Designing a minibinder against a Streptomyces heme-binding protein

A phenylalanine flanked by leucines stands out on one loop of our target, a heme-binding protein from Streptomyces. Around this loop lie helices bearing a mixture of hydrophobic and charged side chains. Every structure and outcome described here is a computed prediction, with no laboratory measurement behind it.

The target sequence is: MRGSVTVLDAGGHLLGFRRDDAAVLISGETSTRKAYTALQLDTPTADLVELVRPDGLFHTLPTALDRPLLFLAGGVPLHRDGRLIGAIGFGGGAPEQDHRIVTAAIAEADLA

The 92-residue binder starts as: MKPKEVAKKVEEKFGIDFLVYYAEFDEENNYYWVQFIADRENAKNYKSGEDVAEFVVFEVLGLSEDEVKELDYEEEVSEDYVELVILAKIEN

Co-folded model of the target and the binder:
């Protein structure tokens, strides 16, 4: 598994980061930005396609934040008892694979 | 160079009209980060994230191969949109 994983708490603070020995530099940045995006929108990054449409909300969201959100799949919010408690992101693979990795990890940990 | 100028040059080269374009240089970690997003209507000509990344870094940003320690990109191409992010790590 050649990538990086980032876990953020509900406030956006780093809870954990791990980079595989073979992971490229960009994977650490994308894993973190995917987690941040999923946290800010309480939505998996894989599901944000509606915001990218020309008439969607996407073109207004970047002006509300210090930096643009990253919509590559692989970021997923974490919930416990229906409450947003953080987010996890994975970078370095194909985005659809990154999403599957994260969702499998969440299922094993019984988080959603 | 301004992100809009980068996006304009990419549009001229590849025929892609990106809706979102962002660029920064991270002084702490010594890398360029460049990000583009378009819906599929505006990115029908998108074929290769590698070709776009190399053009941006070596032609538009004007960096030489000697200056660039690492060039990476991540992309998502779906039936709905294209997103490309580029990281160019500069030699220390």
């Amino acid at each position: 598994m050649r990538g990086s994983v980032t876990v953020l708490d509900a406030g956006g603070h780093l809870l954990g980061f791990r980079r595989d020995d073979a992971a490229v530099l960009i994977s650490g940045e994308t894993s973190t930005r995917k987690a941040y995006t999923a946290l800010q929108l309480d939505t998996p990054t894989a599901d944000l396609v509606e915001l990218v449409r020309p008439d969607g909300l996407f073109h207004t969201l970047p002006t509300a934040l210090d930096r643009p959100l990253l919509f590559l799949a692989g970021g997923v919010p974490l919930h416990r008892d229906g409450r947003l408690i953080g987010a996890i992101g994975f970078g370095g693979g194909a985005p659809e694979q990154d999403h599957r990795i994260v969702t499998a990890a969440i299922a094993e940990a019984d988080l959603a | 160079m301004k992100p809009k100028e980068v996006a304009k040059k990419v549009e001229e080269k590849f025929g892609i009209d990106f809706l979102v374009y962002y660029a920064e240089f991270d002084e702490e970690n010594n890398y360029y980060w460049v990000q583009f997003i378009a819906d599929r209507e505006n990115a029908k000509n998108y074929k290769s994230g590698e070709d776009v990344a190399e053009f941006v870094v070596f032609e538009v940003l004007g960096l030489s191969e000697d200056e660039v320690k690492e060039l990476d990109y991540e992309e998502e191409v779906s039936e709905d949109y294209v997103e490309l992010v580029i990281l160019a790590k500069i030699e220390n």

The binder lays a four-stranded sheet against the site, which includes the loop from Pro68 to Ala73 and its phenylalanine, Phe71. Mutations always refer to the binder. Each mutant is compared with the parent sequence, meaning the best design up to that point.

Trp33Tyr, in the second strand, is predicted to disfavor binding. Tryptophan lies across Glu29, Thr30 and Arg33 of a target helix, whereas tyrosine reaches only Arg33. The smaller ring probably covers too little of the helix, and Trp33 stays.

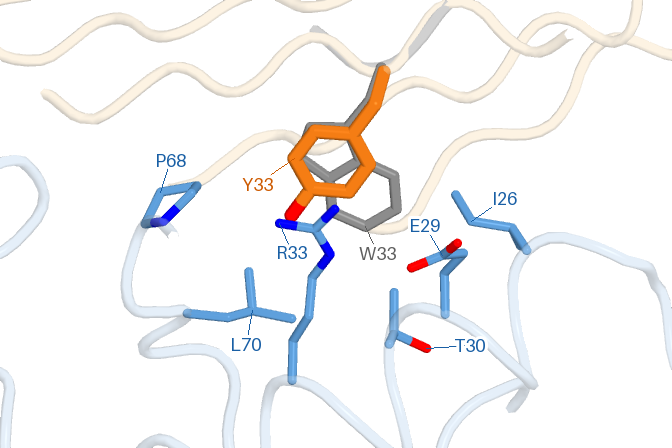
Trp33Tyr beside target Glu29, Thr30 and Arg33, with the old side chain gray, the new one orange and target residues blue. In every panel, a dashed line is a polar contact in that particular model; a bond that most other predictions lack is treated as absent in the text.

For Tyr81Leu, in the fourth strand, the computed verdict is neutral. Tyrosine touches target Val49 and Val52, and leucine keeps only Val49. The ring seems to offer no net advantage over leucine, and the parent sequence is unchanged.

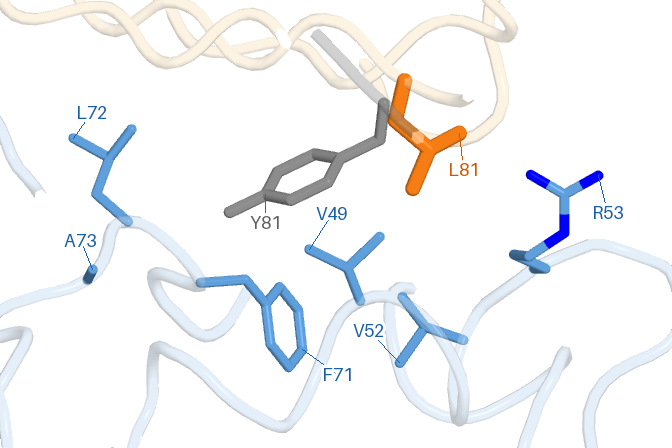
Tyr81Leu near target Val49 and Val52.

With Tyr22Ala, Glu76Gln and Tyr81Gly together, predicted binding goes up. Ala22 still meets target Pro68, while Gly81 gives up steady contact. Gln76, in the third strand, keeps the hydrogen bond to the target's Ala73 backbone and adds one to the Phe71 backbone, plausibly because an amide can donate where a carboxylate only accepts. Binder Tyr21 also gains contact with target Pro68 and Leu69. No single mutation can claim the credit, and all three enter the parent sequence.

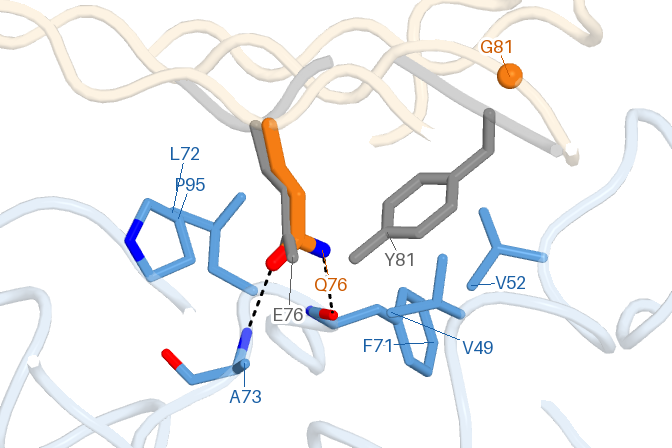
Glu76Gln and Tyr81Gly with target Val49, Val52, Phe71 and Ala73.

If we introduce Gln76Val, the parent sequence is expected to remain by far the better binder. Glutamine bonds to the target loop while resting against target Leu72 and Pro95. The valine mutant cannot be placed reliably on the target, perhaps because a short, nonpolar side chain supplies neither the reach nor the hydrogen bonds.

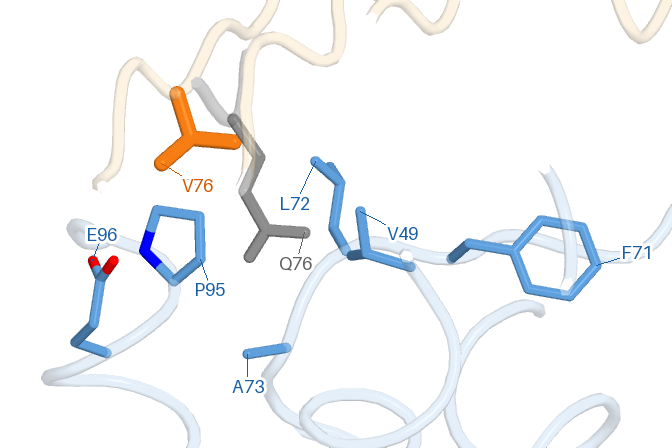
Gln76Val near target Phe71, Leu72, Ala73 and Pro95.

Next to the parent sequence, the Glu83Leu mutant is predicted to bind much worse. Glu83, in the fourth strand, hydrogen bonds to the backbone of target Phe71 and Leu72. Leucine touches those residues and Val49 but forms no such bonds, and binder Gln76 loses its bond to Phe71 as well. A loop with hydrophobic side chains can apparently still need a polar partner for its backbone.

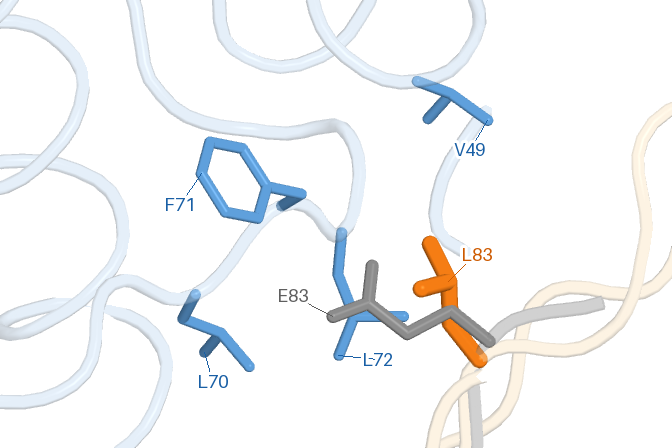
Glu83Leu with target Val49, Phe71 and Leu72.

Glu70Arg, at the start of the third strand, has a neutral influence on modelled binding. Arginine stays against target Leu25 but drops the hydrogen bond to its backbone, which binder Asp72 picks up. That exchange may explain why reversing the charge matters so little. Glu70 is retained.

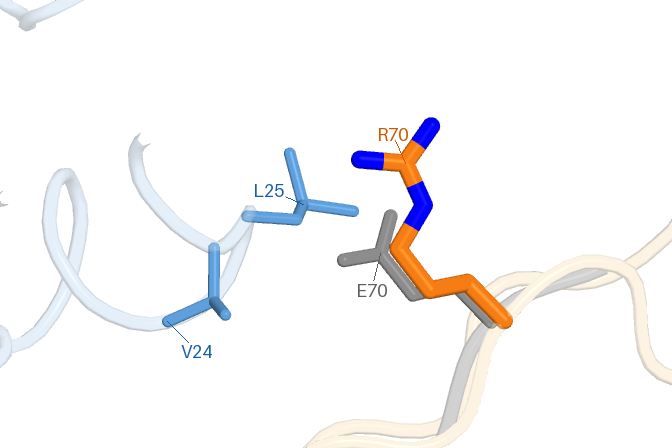
Glu70Arg beside target Val24 and Leu25.

The computed call on Tyr21Met, in the first strand, is favorable. Tyrosine contacts target Pro68, Leu69 and Phe71 and bonds to the Leu69 backbone. Methionine leaves these for target Phe58, while binder Trp33 gains target Ile26 and Glu83 gains target Leu70. A flexible hydrophobic chain may let the sheet settle more comfortably, even at the price of a hydrogen bond. Met21 joins the parent sequence.

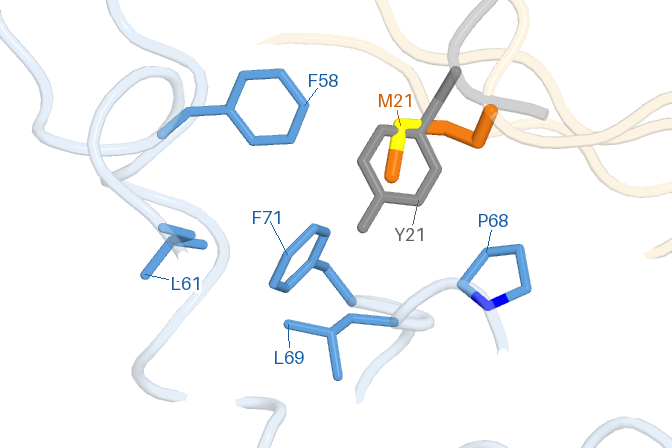
Tyr21Met among target Phe58, Pro68, Leu69 and Phe71.

With Glu83Pro, predicted binding goes down. Proline remains against target Phe71 and Leu72 but, like leucine, cannot bond to their backbone, and binder Gln76 again loses its bond to Phe71. The shared loss suggests that the carboxylate is what matters, so Glu83 stays.

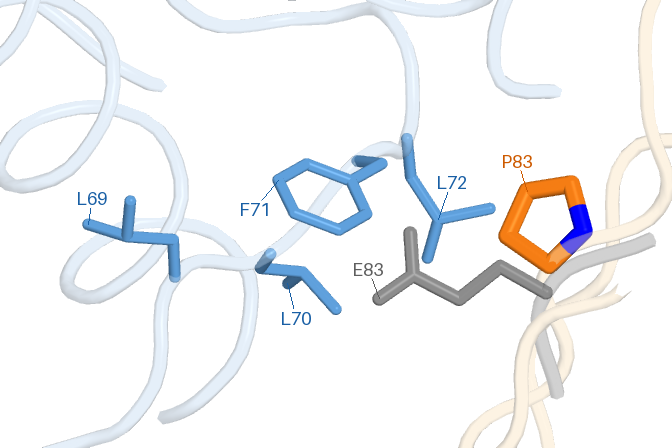
Glu83Pro beside target Leu70, Phe71 and Leu72.

Should Glu74Gly go ahead, the parent sequence is expected to be the better binder. From the third strand, Glu74 leans on target Ile26, hydrogen bonds to Thr30 and the Gly92 backbone, and forms a salt bridge with Lys34. Glycine only grazes Ile26. Losing this network seems to outweigh any relief from removing a negative charge near target Asp98.

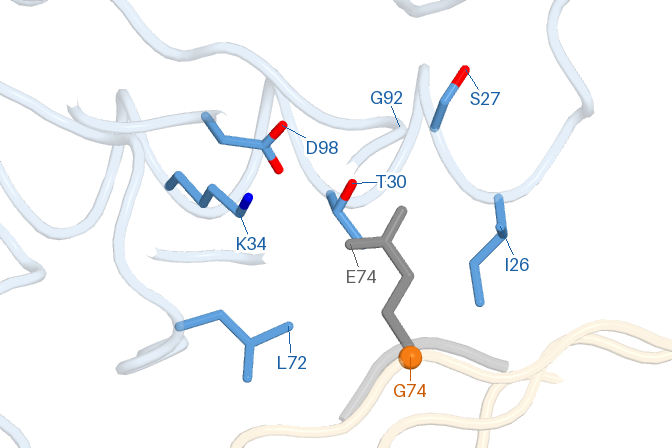
Glu74Gly with target Ile26, Thr30, Lys34, Gly92 and Asp98.

The mutant combining Leu19Met, Gln76Lys and Glu83Tyr is predicted to bind far worse than the parent sequence, and it has no dependable placement on the target. Leu19 ordinarily touches target Phe58, while Gln76 and Glu83 hold the loop backbone. Replacing that polar pair is a likely cause, although the individual effects cannot be separated.

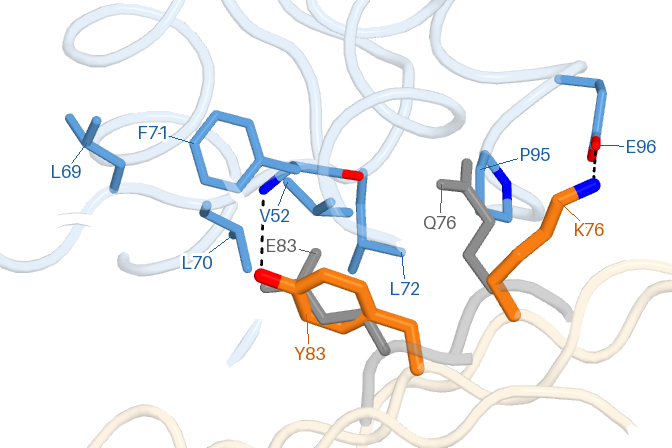
Glu83Tyr and Gln76Lys near target Phe71, Leu72 and Pro95.

Asp39Ser, in the second strand, favors binding in the prediction. Aspartate sits against target Arg53 and Pro54, whereas serine just brushes Val52 and Pro54. The contacts do not readily explain the gain, though a small neutral side chain may be cheaper to shield from water than a charged one. Ser39 is carried forward.

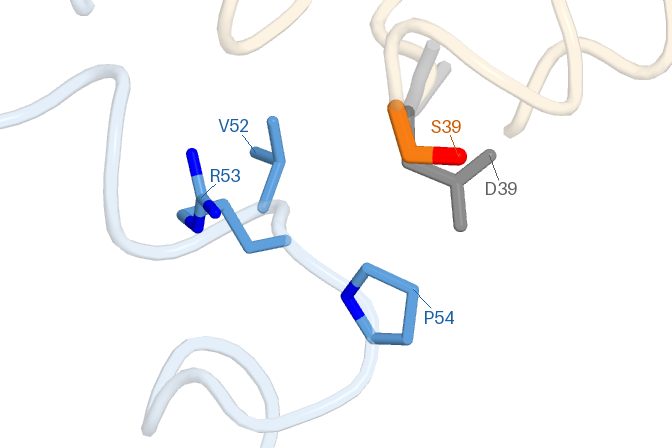
Asp39Ser near target Val52, Arg53 and Pro54.

For Gln35Asn, also in the second strand, the computed verdict is strongly unfavorable. Both amides hydrogen bond to the backbone of target Leu69, but in the mutant, binder Gln76 loses its bond to target Phe71. Perhaps the shorter side chain keeps its own bond only by shifting the sheet against the loop. Gln35 stays.

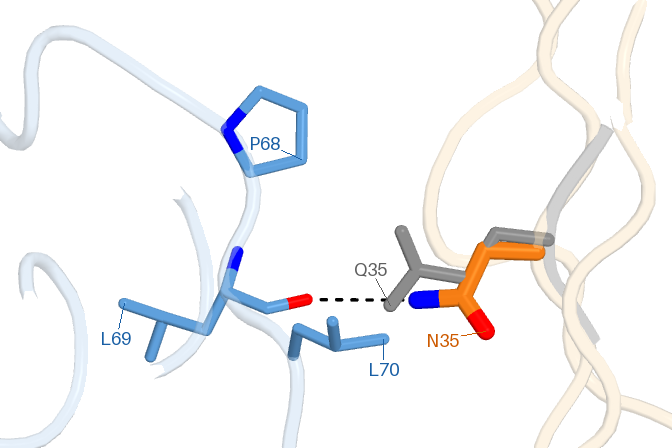
Gln35Asn beside target Pro68, Leu69 and Leu70.

When Leu19Tyr, Trp33Phe and Asp80Gly are combined, predicted binding falls. Position 19 moves from target Phe58 to His59, and binder Met21 and Ile37 also let go of Phe58. Phe33 misses target Ile26 and Thr30, and Gly80, in a loop, loses the salt bridge to target Arg53. Any of these losses could contribute, and the parent sequence stands.

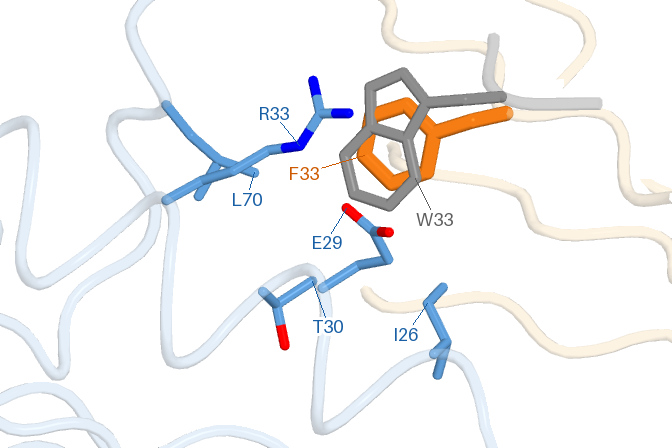
Trp33Phe with target Ile26, Glu29, Thr30 and Arg33.

If Ala22Gln, Ala38Val and Glu75Arg are introduced, the parent sequence is expected to stay far ahead. The mutated sites say little about why: position 22 still meets target Pro68, and the other two make scant contact before or after. Elsewhere, Met21 leaves target Phe58 and Gln76 loses its bond to target Phe71, which suggests an indirect disturbance.

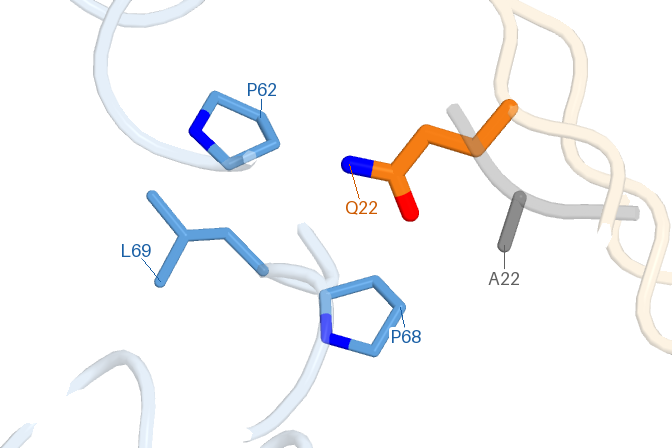
Ala22Gln near target Pro62, Pro68 and Leu69.

Compared with the parent sequence, the Gly81Leu mutant is predicted to bind much more weakly. Glycine hardly meets target Val49 and Val52. Leucine makes fuller contact with Val49, but Met21, Asp80 and Glu83 lose touch with target Phe58, Glu50 and Leu70, respectively. Since leucine merely matched tyrosine earlier, both may be too bulky for the closest fit, and Gly81 stays.

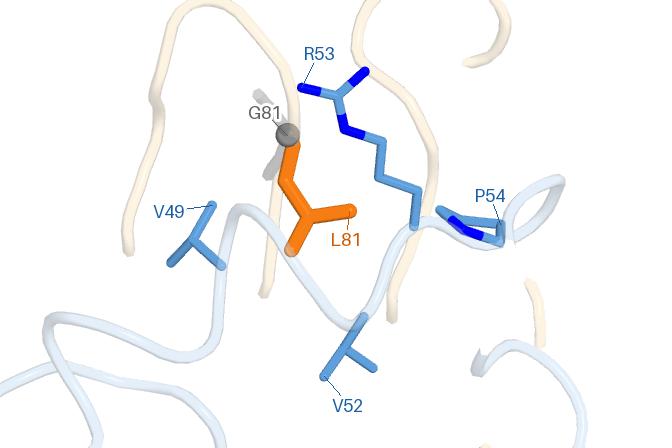
Gly81Leu beside target Val49 and Val52.

Glu41Ser, Glu74Arg and Leu87Gln together are predicted to disfavor binding strongly, and no reliable complex emerges. In the parent sequence, Glu41 touches target Pro54, Glu74 bonds to target Thr30 and Gly92, and Leu87 covers target Leu25 and Ile26. A positive charge near target Lys34 and a polar group on that hydrophobic patch are both plausible liabilities.

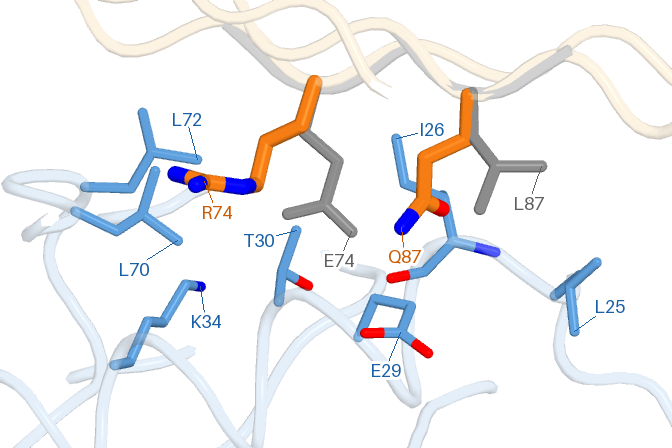
Glu74Arg and Leu87Gln, laid onto the parent's pose, near target Leu25, Ile26, Thr30 and Lys34.

The computed call on Ala38Asp, Glu74Asp and Leu87Asn is very unfavorable, again without a trustworthy placement. Asp74 keeps the charge but may fall short of target Thr30 and Gly92. Asn87 is a polar substitute for the leucine on target Leu25 and Ile26, and Asp38 adds charge where alanine only skirted target Val52. We cannot apportion the blame.

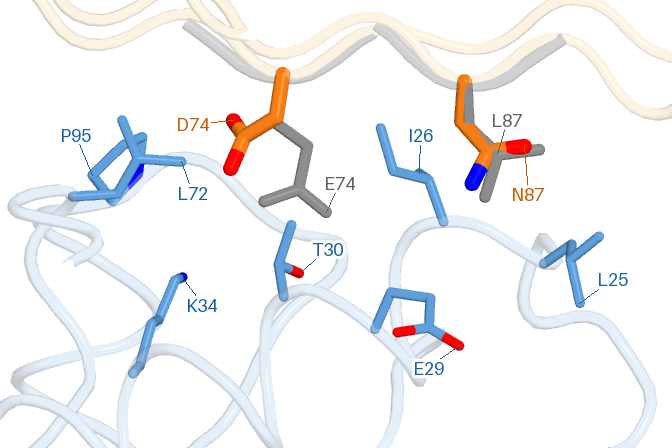
Glu74Asp and Leu87Asn, laid onto the parent's pose, near target Leu25, Ile26 and Thr30.

With Ser39Val, Asp80Gly and Leu87Met, predicted binding drops sharply. Val39 gains fuller contact with target Val52 and Arg53, and Met87 extends the leucine's coverage to target Glu29. However, Gly80 forfeits the salt bridge to target Arg53, and Gln76 loses its bond to target Phe71. The added packing apparently does not compensate.

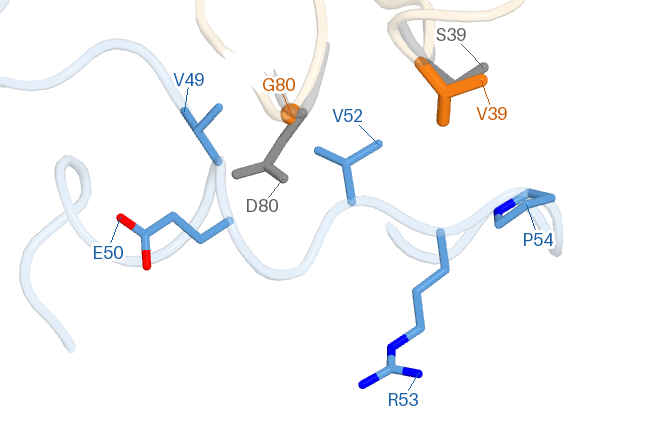
Asp80Gly and Ser39Val with target Val49, Glu50, Val52 and Arg53.

If Ala22Tyr, Val52Ile and Gln76Glu go ahead, the parent sequence is expected to remain the better binder. Position 22 still touches target Pro68, and binder position 52, in a helix, has no lasting target contact in either form. Glu76 keeps the bond to target Ala73 but lacks the one to Phe71. This fits a preference for glutamine without isolating it.

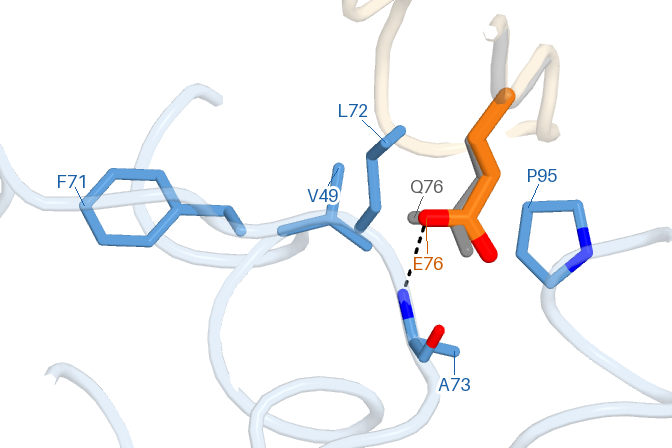
Gln76Glu near target Phe71, Leu72 and Ala73.

The best design overall carries Tyr21Met, Tyr22Ala, Asp39Ser, Glu76Gln and Tyr81Gly. It is predicted to bind far better than the starting design, and its interface is modelled with confidence.

Its sequence is: MKPKEVAKKVEEKFGIDFLVMAAEFDEENNYYWVQFIASRENAKNYKSGEDVAEFVVFEVLGLSEDEVKELDYEEQVSEDGVELVILAKIEN

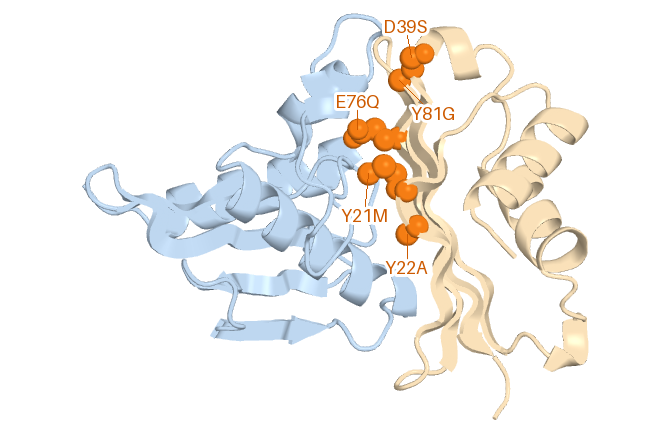
The final complex, with the target pale blue, the binder pale orange and the side chains that differ from the start as orange spheres.

What the predictions favor most clearly is polar recognition of the target's loop backbone from Leu69 to Ala73, supplied by binder Gln35, Gln76 and Glu83. Along the target helix from Leu25 to Lys34, they favor the broad ring of Trp33 and the long acidic side chain of Glu74, which also reaches target Gly92. Binder Leu19, Met21 and Ile37 give target Phe58 hydrophobic company. Leu87 on target Leu25 and Ile26, and Asp80 paired with target Arg53, also look worth keeping, though they are changed only in combinations.

Near target Val49 to Pro54, the predictions prefer small residues, with serine at binder position 39 and glycine at 81, while position 70 tolerates either charge. They argue against shortening Gln35, replacing Gln76 or Glu83 with nonpolar residues, shrinking Trp33 or Glu74, and putting bulk at position 81.